The target is an AcrR family transcriptional regulator from Actinomycetospora, and the sequence shown may be just one domain of it.

Target: MTSTDRPMRADARKNRDLLVAVARQHVRRHGVTTSLEAIARDAGVGPGTLYRHFPDRESLLAEVLRVENDELAEARARVAREVEPSERLDAWLCEVERHIATYRGLSGPLVGALEGAEPTPLGLACREMIATTEGFLADARQAGTVRADVTAHDLVGCAAMLAWLGSTGPTGSRQADGARDILRFGYRSDR

The site is mostly helical, with some bordering loops. We approach it with a 65-residue, two-helix minibinder.

Starting design: SKSKKRRMFAALLKLFKAMVQKFKKIIKKSKNSDDDDEEEEEMGNQMNFFYRNFKKLFRYFLKRS

Predicted starting complex, target first:
């Protein structure tokens, strides 16, 4: 019997992509604490289909993070292409903060990923973010626009703190504006 | 400028207050009879992480002179 191209394989990829797209919308609207059942329902797939693609919440959120990392990579390229060299680190850290803020309910796992060594999907995404930050930081050091004792881990950690605090209510939006200025003031060197 | 530094110090104090309020909410929630060693450890790790990063931000601000 010849092997057949199963329509199910194409349908499975369609269902997987749809689940991820719906999950991204739920995360953006409600934070990362949204219901997996609600995501499956909005995607029009059954719980068995959800579980087959994503055995747990963390695996679905890891794929959401991978898609968001692709968008962050586009932001990296745009900053490198379009932003004045002396402002690139600042612009990049704004993108990092915005990206982390999308994931309100991941603050605990995010802390573990930023500080742990485990090769989890969230940990890998965080390491890519830190590595990109290191590149912009190295450029800023060569230009003399940042203090010598600043590290990419510190900057990403501070951005994560600011994103987490900025997500906590109405006063958080005013705190976020001032907090970004404080961070920028803290790491920049006056040249 | 002195005016910019004073404005930023006020913002830093407001940020500190916001962090304290968030910690109080987290602590209050954990006192509802939970088990759990893992959940309490995670909350403690979050609080320590945010406090360490607040101290770094504050140190960067002070060293800016």
């Amino acid at each position: 019997m010849t092997s057949t191209d199963r329509p199910m394989r194409a349908d499975a990829r369609k269902n997987r992509d749809l689940l991820v797209a719906v999950a991204r919308q739920h995360v953006r609207r409600h934070g990362v604490t949204t219901s997996l059942e609600a995501i499956a329902r909005d995607a029009g797939v059954g719980p068995g289909t959800l579980y087959r693609h994503f055995p747990d919440r963390e695996s679905l959120l890891a794929e959401v993070l991978r898609v968001e990392n692709d968008e962050l990579a586009e932001a990296r390229a745009r900053v490198a292409r379009e932003v004045e060299p002396s402002e690139r680190l600042d612009a990049w850290l704004c993108e990092v903060e915005r990206h982390i803020a999308t994931y309100r309910g991941l603050s605990g796992p995010l802390v573990g990923a930023l500080e742990g060594a485990e090769p989890t999907p969230l940990g890998l995404a965080c390491r890519e973010m830190i590595a990109t930050t290191e590149g912009f930081l190295a450029d800023a050091r060569q230009a003399g626009t940042v203090r010598a004792d600043v590290t990419a881990h510190d900057l990403v950690g501070c951005a994560a703190m600011l994103a987490w605090l900025g997500s906590t209510g109405p006063t958080g939006s005013r705190q976020a504006d001032g907090a970004r200025d404080i961070l920028r003031f803290g790491y920049r060197s006056d040249r | 400028s002195k005016s910019k530094k004073r404005r930023m110090f006020a913002a830093l104090l407001k940020l500190f207050k916001a962090m304290v309020q968030k910690f109080k909410k987290i602590i209050k929630k954990s006192k509802n009879s939970d088990d759990d060693d893992e959940e309490e450890e995670e909350m403690g790790n979050q609080m320590n992480f945010f406090y360490r990063n607040f101290k770094k931000l504050f140190r960067y601000f002070l060293k800016r002179s």

All structures and outcomes here are computed rather than measured, with each mutation's effect inferred from a predicted complex. Every step mutates the incumbent, the best binder so far.

Q: Binder F49, in the second helix, lies against target V111, L114, E115, G157 and A160. What does F49->K do?

A: The design ranks far worse, and the prediction cannot place the binder reliably. Despite the acidic E115, this patch is mostly nonpolar and probably accommodates a charge poorly.

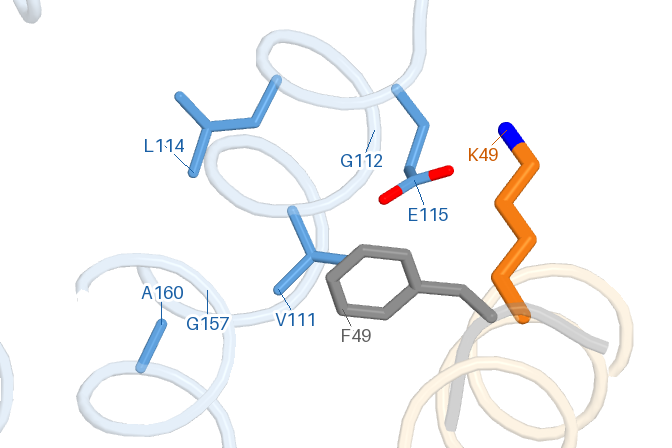
F49->K near target V111, L114 and E115, with the old side chain gray, the new one orange and target residues blue. Here and below, any dashes link polar atoms that lie close in one sampled model; the text goes by what most predictions agree on, which may be fewer bonds.

Q: One turn along, binder N53 touches target G157, C158 and M161, and hydrogen-bonds to the C158 backbone. How does N53->M fare?

A: The modelled interaction gets much stronger, and this design becomes the incumbent. M53 rests on G157 and C158 without the hydrogen bond, while binder F50 gains contact with target A160. A flexible, nonpolar side chain plausibly suits this surface better than an amide, which is costly to strip of water.

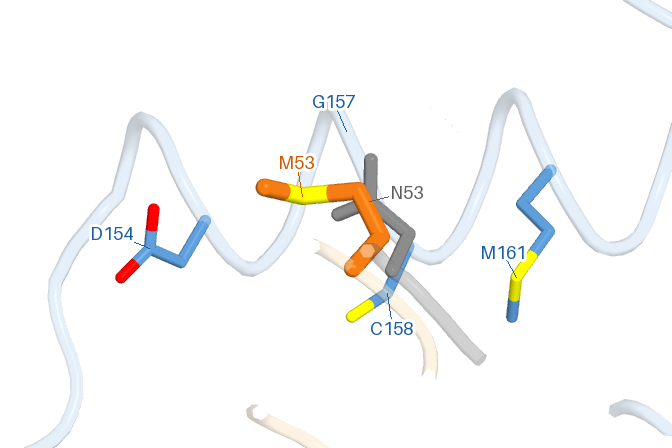
N53->M beside target G157, C158 and M161.

Q: Binder L57, also in the second helix, meets target I182 and L183. What happens with L57->A?

A: It ranks far worse. Alanine makes no lasting contact with the target, suggesting that leucine's length is needed to fill this hydrophobic space.

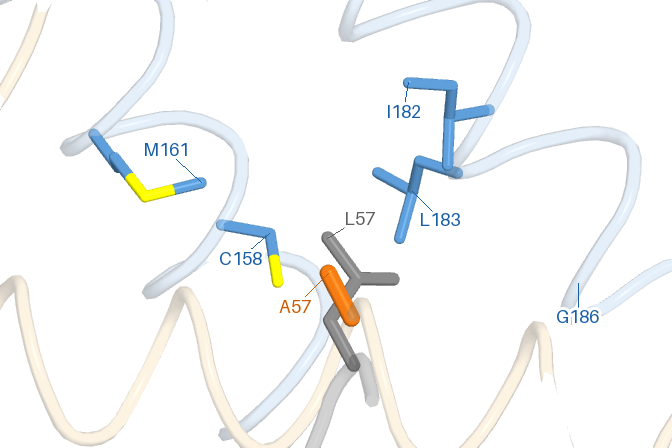
L57->A with target I182 and L183.

Q: Binder R52 forms a salt bridge with target E115. What follows from R52->A?

A: The ranking hardly moves, and the incumbent stays. The bridge is gone, but it may be worth little, since water competes well for exposed charges.

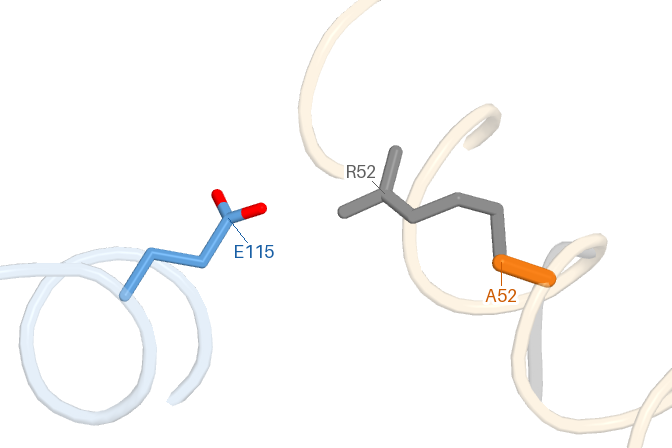
R52->A beside target E115.

Q: In the first helix, binder A18 only grazes target L165 and Q175. What about A18->Y?

A: The modelled interaction gets weaker. Yet tyrosine reaches target L165, T168, T171, G172 and Q175, hydrogen-bonding to T168 and the G172 backbone. Binder K5, A11 and L15 each lose a contact, so the ring may nudge the helix out of place.

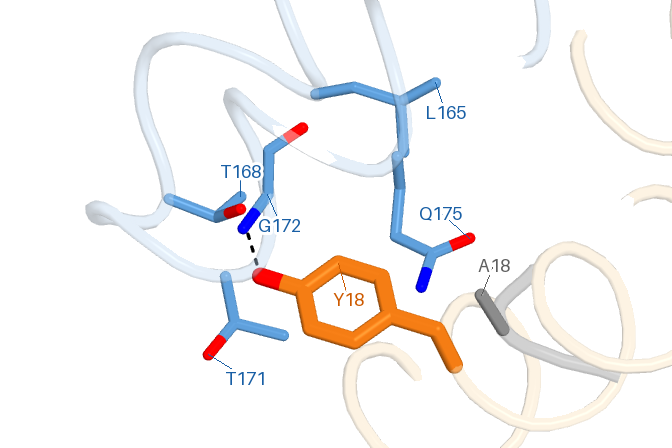
A18->Y among target L165, T168, G172 and Q175.

Q: Late in the second helix, binder Y60 sits against target V150 and G186. Where does Y60->W leave us?

A: This design ranks better and takes over as incumbent, carrying M53 with it. Tryptophan keeps those neighbours and adds target D154, L155 and C158. Its broader ring system likely fills the space more completely.

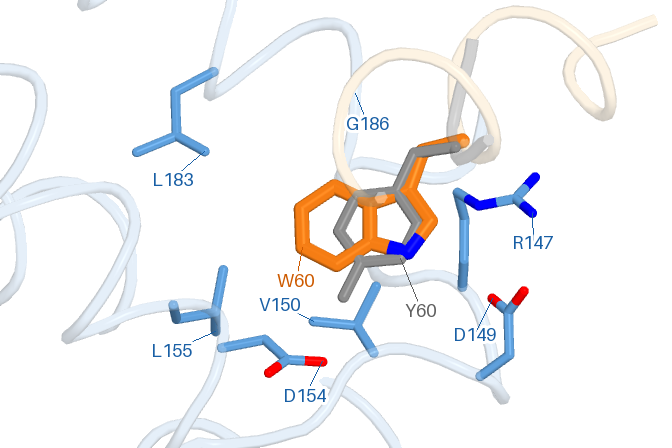
Y60->W amid target V150, D154, L155 and G186.

Q: Binder K22, in the first helix, leans on target W164 and hydrogen-bonds to its backbone, as well as to S167 and T168. What does K22->P bring?

A: A much weaker modelled interaction. Proline holds no steady contact with the target and cannot donate those hydrogen bonds. It also lacks the backbone NH that a helix relies on, so distortion may add to the loss.

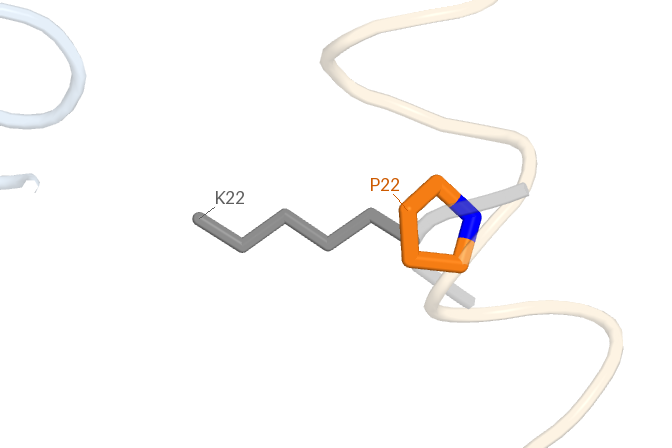
K22->P, with the earlier binder superimposed on the new pose.

Q: Next door, binder F23 also touches target W164. How does F23->I compare?

A: It ranks worse. Isoleucine still reaches W164, but binder K22 loses its hydrogen bonds to S167 and the W164 backbone. The flat ring may seat this helix better than a branched side chain does.

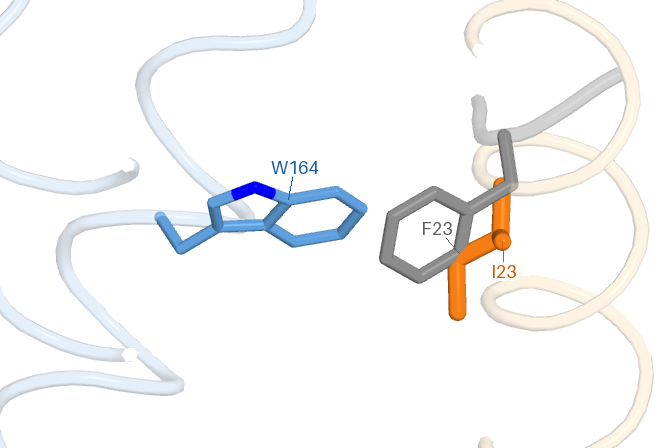
F23->I beside target W164.

Q: In the incumbent, binder F49 touches target V111, L114, E115, H153 and G157. What is the effect of F49->A?

A: The modelled interaction weakens. Alanine retains V111 and E115 but loses the others. Together with the lysine result, this suggests that the position needs both bulk and nonpolar character.

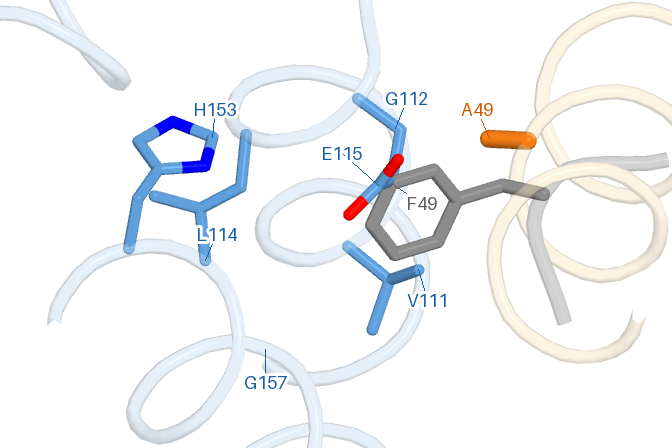
F49->A near target V111, L114, E115 and H153.

Q: Its neighbour, binder F50, nestles against target V111, A160, M161 and W164. What comes of F50->Y?

A: The design ranks about level with the incumbent, which we keep. Tyrosine meets the same residues, so the ring seems to do the work while the hydroxyl is merely tolerated.

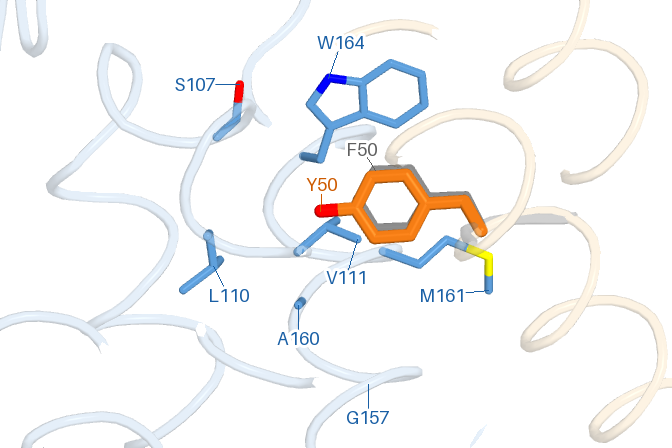
F50->Y with target V111, A160, M161 and W164.

Q: Binder R52 still pairs with target E115. What if R52->E reverses the charge?

A: There is no appreciable change in rank, and arginine stays. Glutamate makes no persistent contact with the target. As with alanine, the salt bridge appears dispensable.

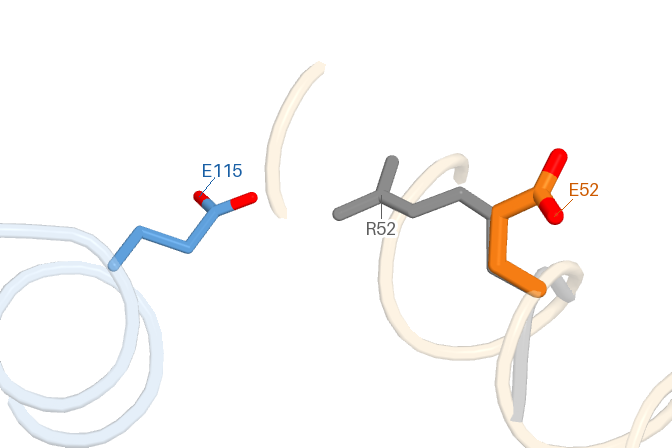
R52->E beside target E115.

Q: Return to binder K22, with its hydrogen bonds to target S167, T168 and the W164 backbone. How does K22->I do?

A: Here the modelled interaction gets weaker. Isoleucine touches W164 and T168 but forms none of those bonds. Both replacements tried here remove lysine's amino group, which points to its polar contacts being useful.

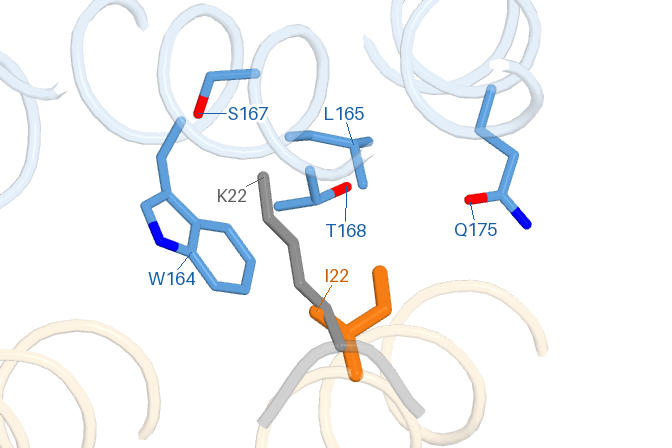
K22->I near target W164, S167 and T168.

Q: Binder F54, in the second helix, just brushes target M161. What should we expect of F54->R?

A: The design ranks worse. Arginine finds no stable partner on the target, and binder L15 and M19 both lose target L165. So marginal a direct contact hardly explains the result; perhaps F54 helps hold the binder's helices together.

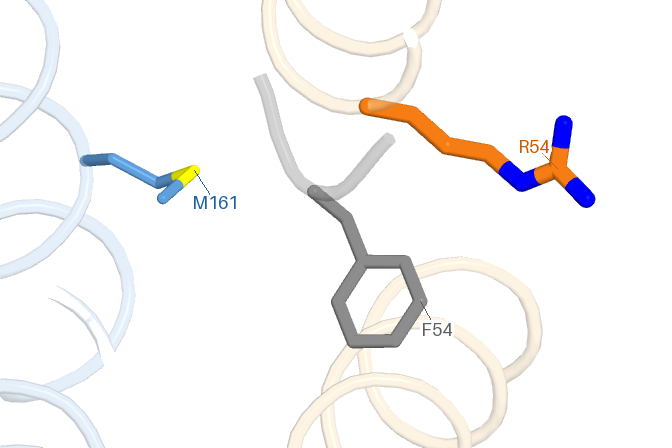
F54->R near target M161.

Q: Near the end of the second helix, binder F61 rests on target I182, F185 and G186. What does F61->Y do?

A: The modelled interaction is essentially unchanged, so the incumbent remains. Tyrosine preserves these contacts and adds a hydrogen bond to the I182 backbone. That bond may only repay the cost of taking the hydroxyl out of water.

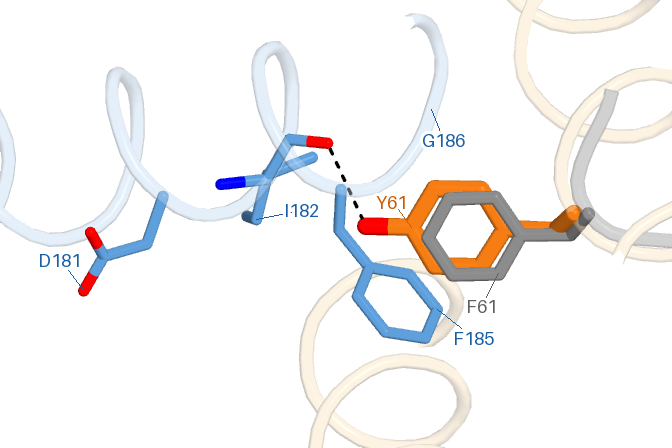
F61->Y with target I182, F185 and G186.

Q: And F61->Q, replacing the same binder ring against target I182, F185 and G186?

A: This one ranks worse. Glutamine also hydrogen-bonds to the I182 backbone, but it loses the packing. Since tyrosine has both and holds level, the ring's packing looks like the important part.

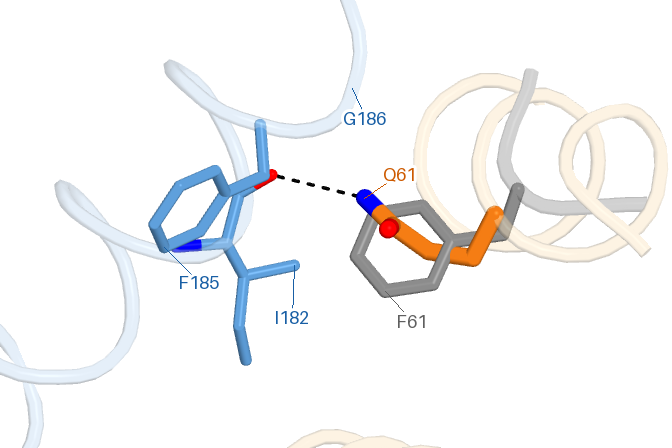
F61->Q with target I182, F185 and G186.

Q: Binder W60 spans target V150, D154, L155, C158 and G186. What happens with W60->Q?

A: The modelled interaction gets far weaker. Glutamine hydrogen-bonds to target R147 and D149, but of its former neighbours keeps only G186. The order of tryptophan, then tyrosine, then glutamine suggests that broad aromatic coverage matters more here than polar bonds.

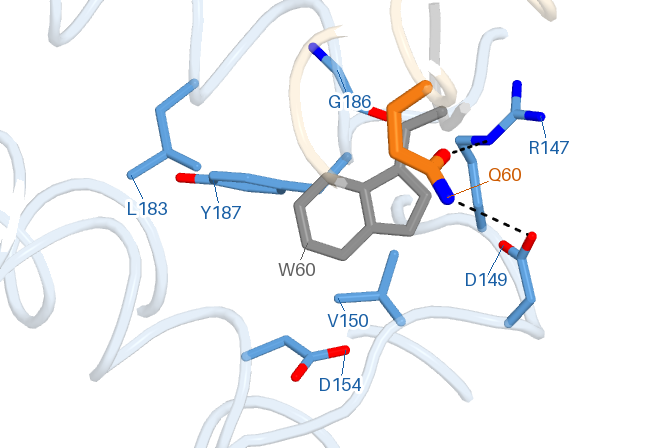
W60->Q near target R147, D149, V150 and G186.

The best design overall carries N53->M and Y60->W. It ranks far better than the start and has a confidently predicted interface, though whether it really binds is unknown.

Final design: SKSKKRRMFAALLKLFKAMVQKFKKIIKKSKNSDDDDEEEEEMGNQMNFFYRMFKKLFRWFLKRS

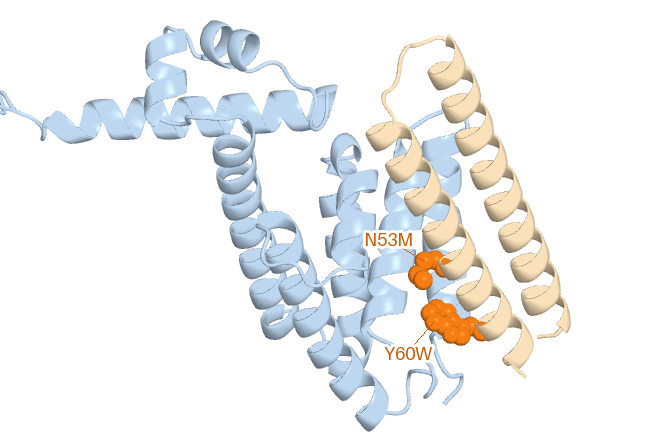
The final complex, with the target pale blue, the binder pale orange and side chains that differ from the start as orange spheres.

So what does this target want? The predictions favor a hydrophobic stripe along the binder's second helix. That means a large nonpolar ring at 49 against target V111 and L114, methionine at 53 over G157 and C158, leucine at 57 against I182 and L183, and tryptophan at 60 between V150, L155 and G186. Phenylalanine and tyrosine do about equally well at binder positions 50 and 61.

On the first helix, the predictions favor phenylalanine at 23 against target W164 and lysine at 22 for its hydrogen bonds. Binder position 52 tolerates a positive, neutral or negative side chain.

They disfavor shrinking the hydrophobic anchors or trading them for polar groups, and likewise proline at binder position 22, tyrosine at 18 and arginine at 54. In these models, extra hydrogen bonds do not make up for lost packing.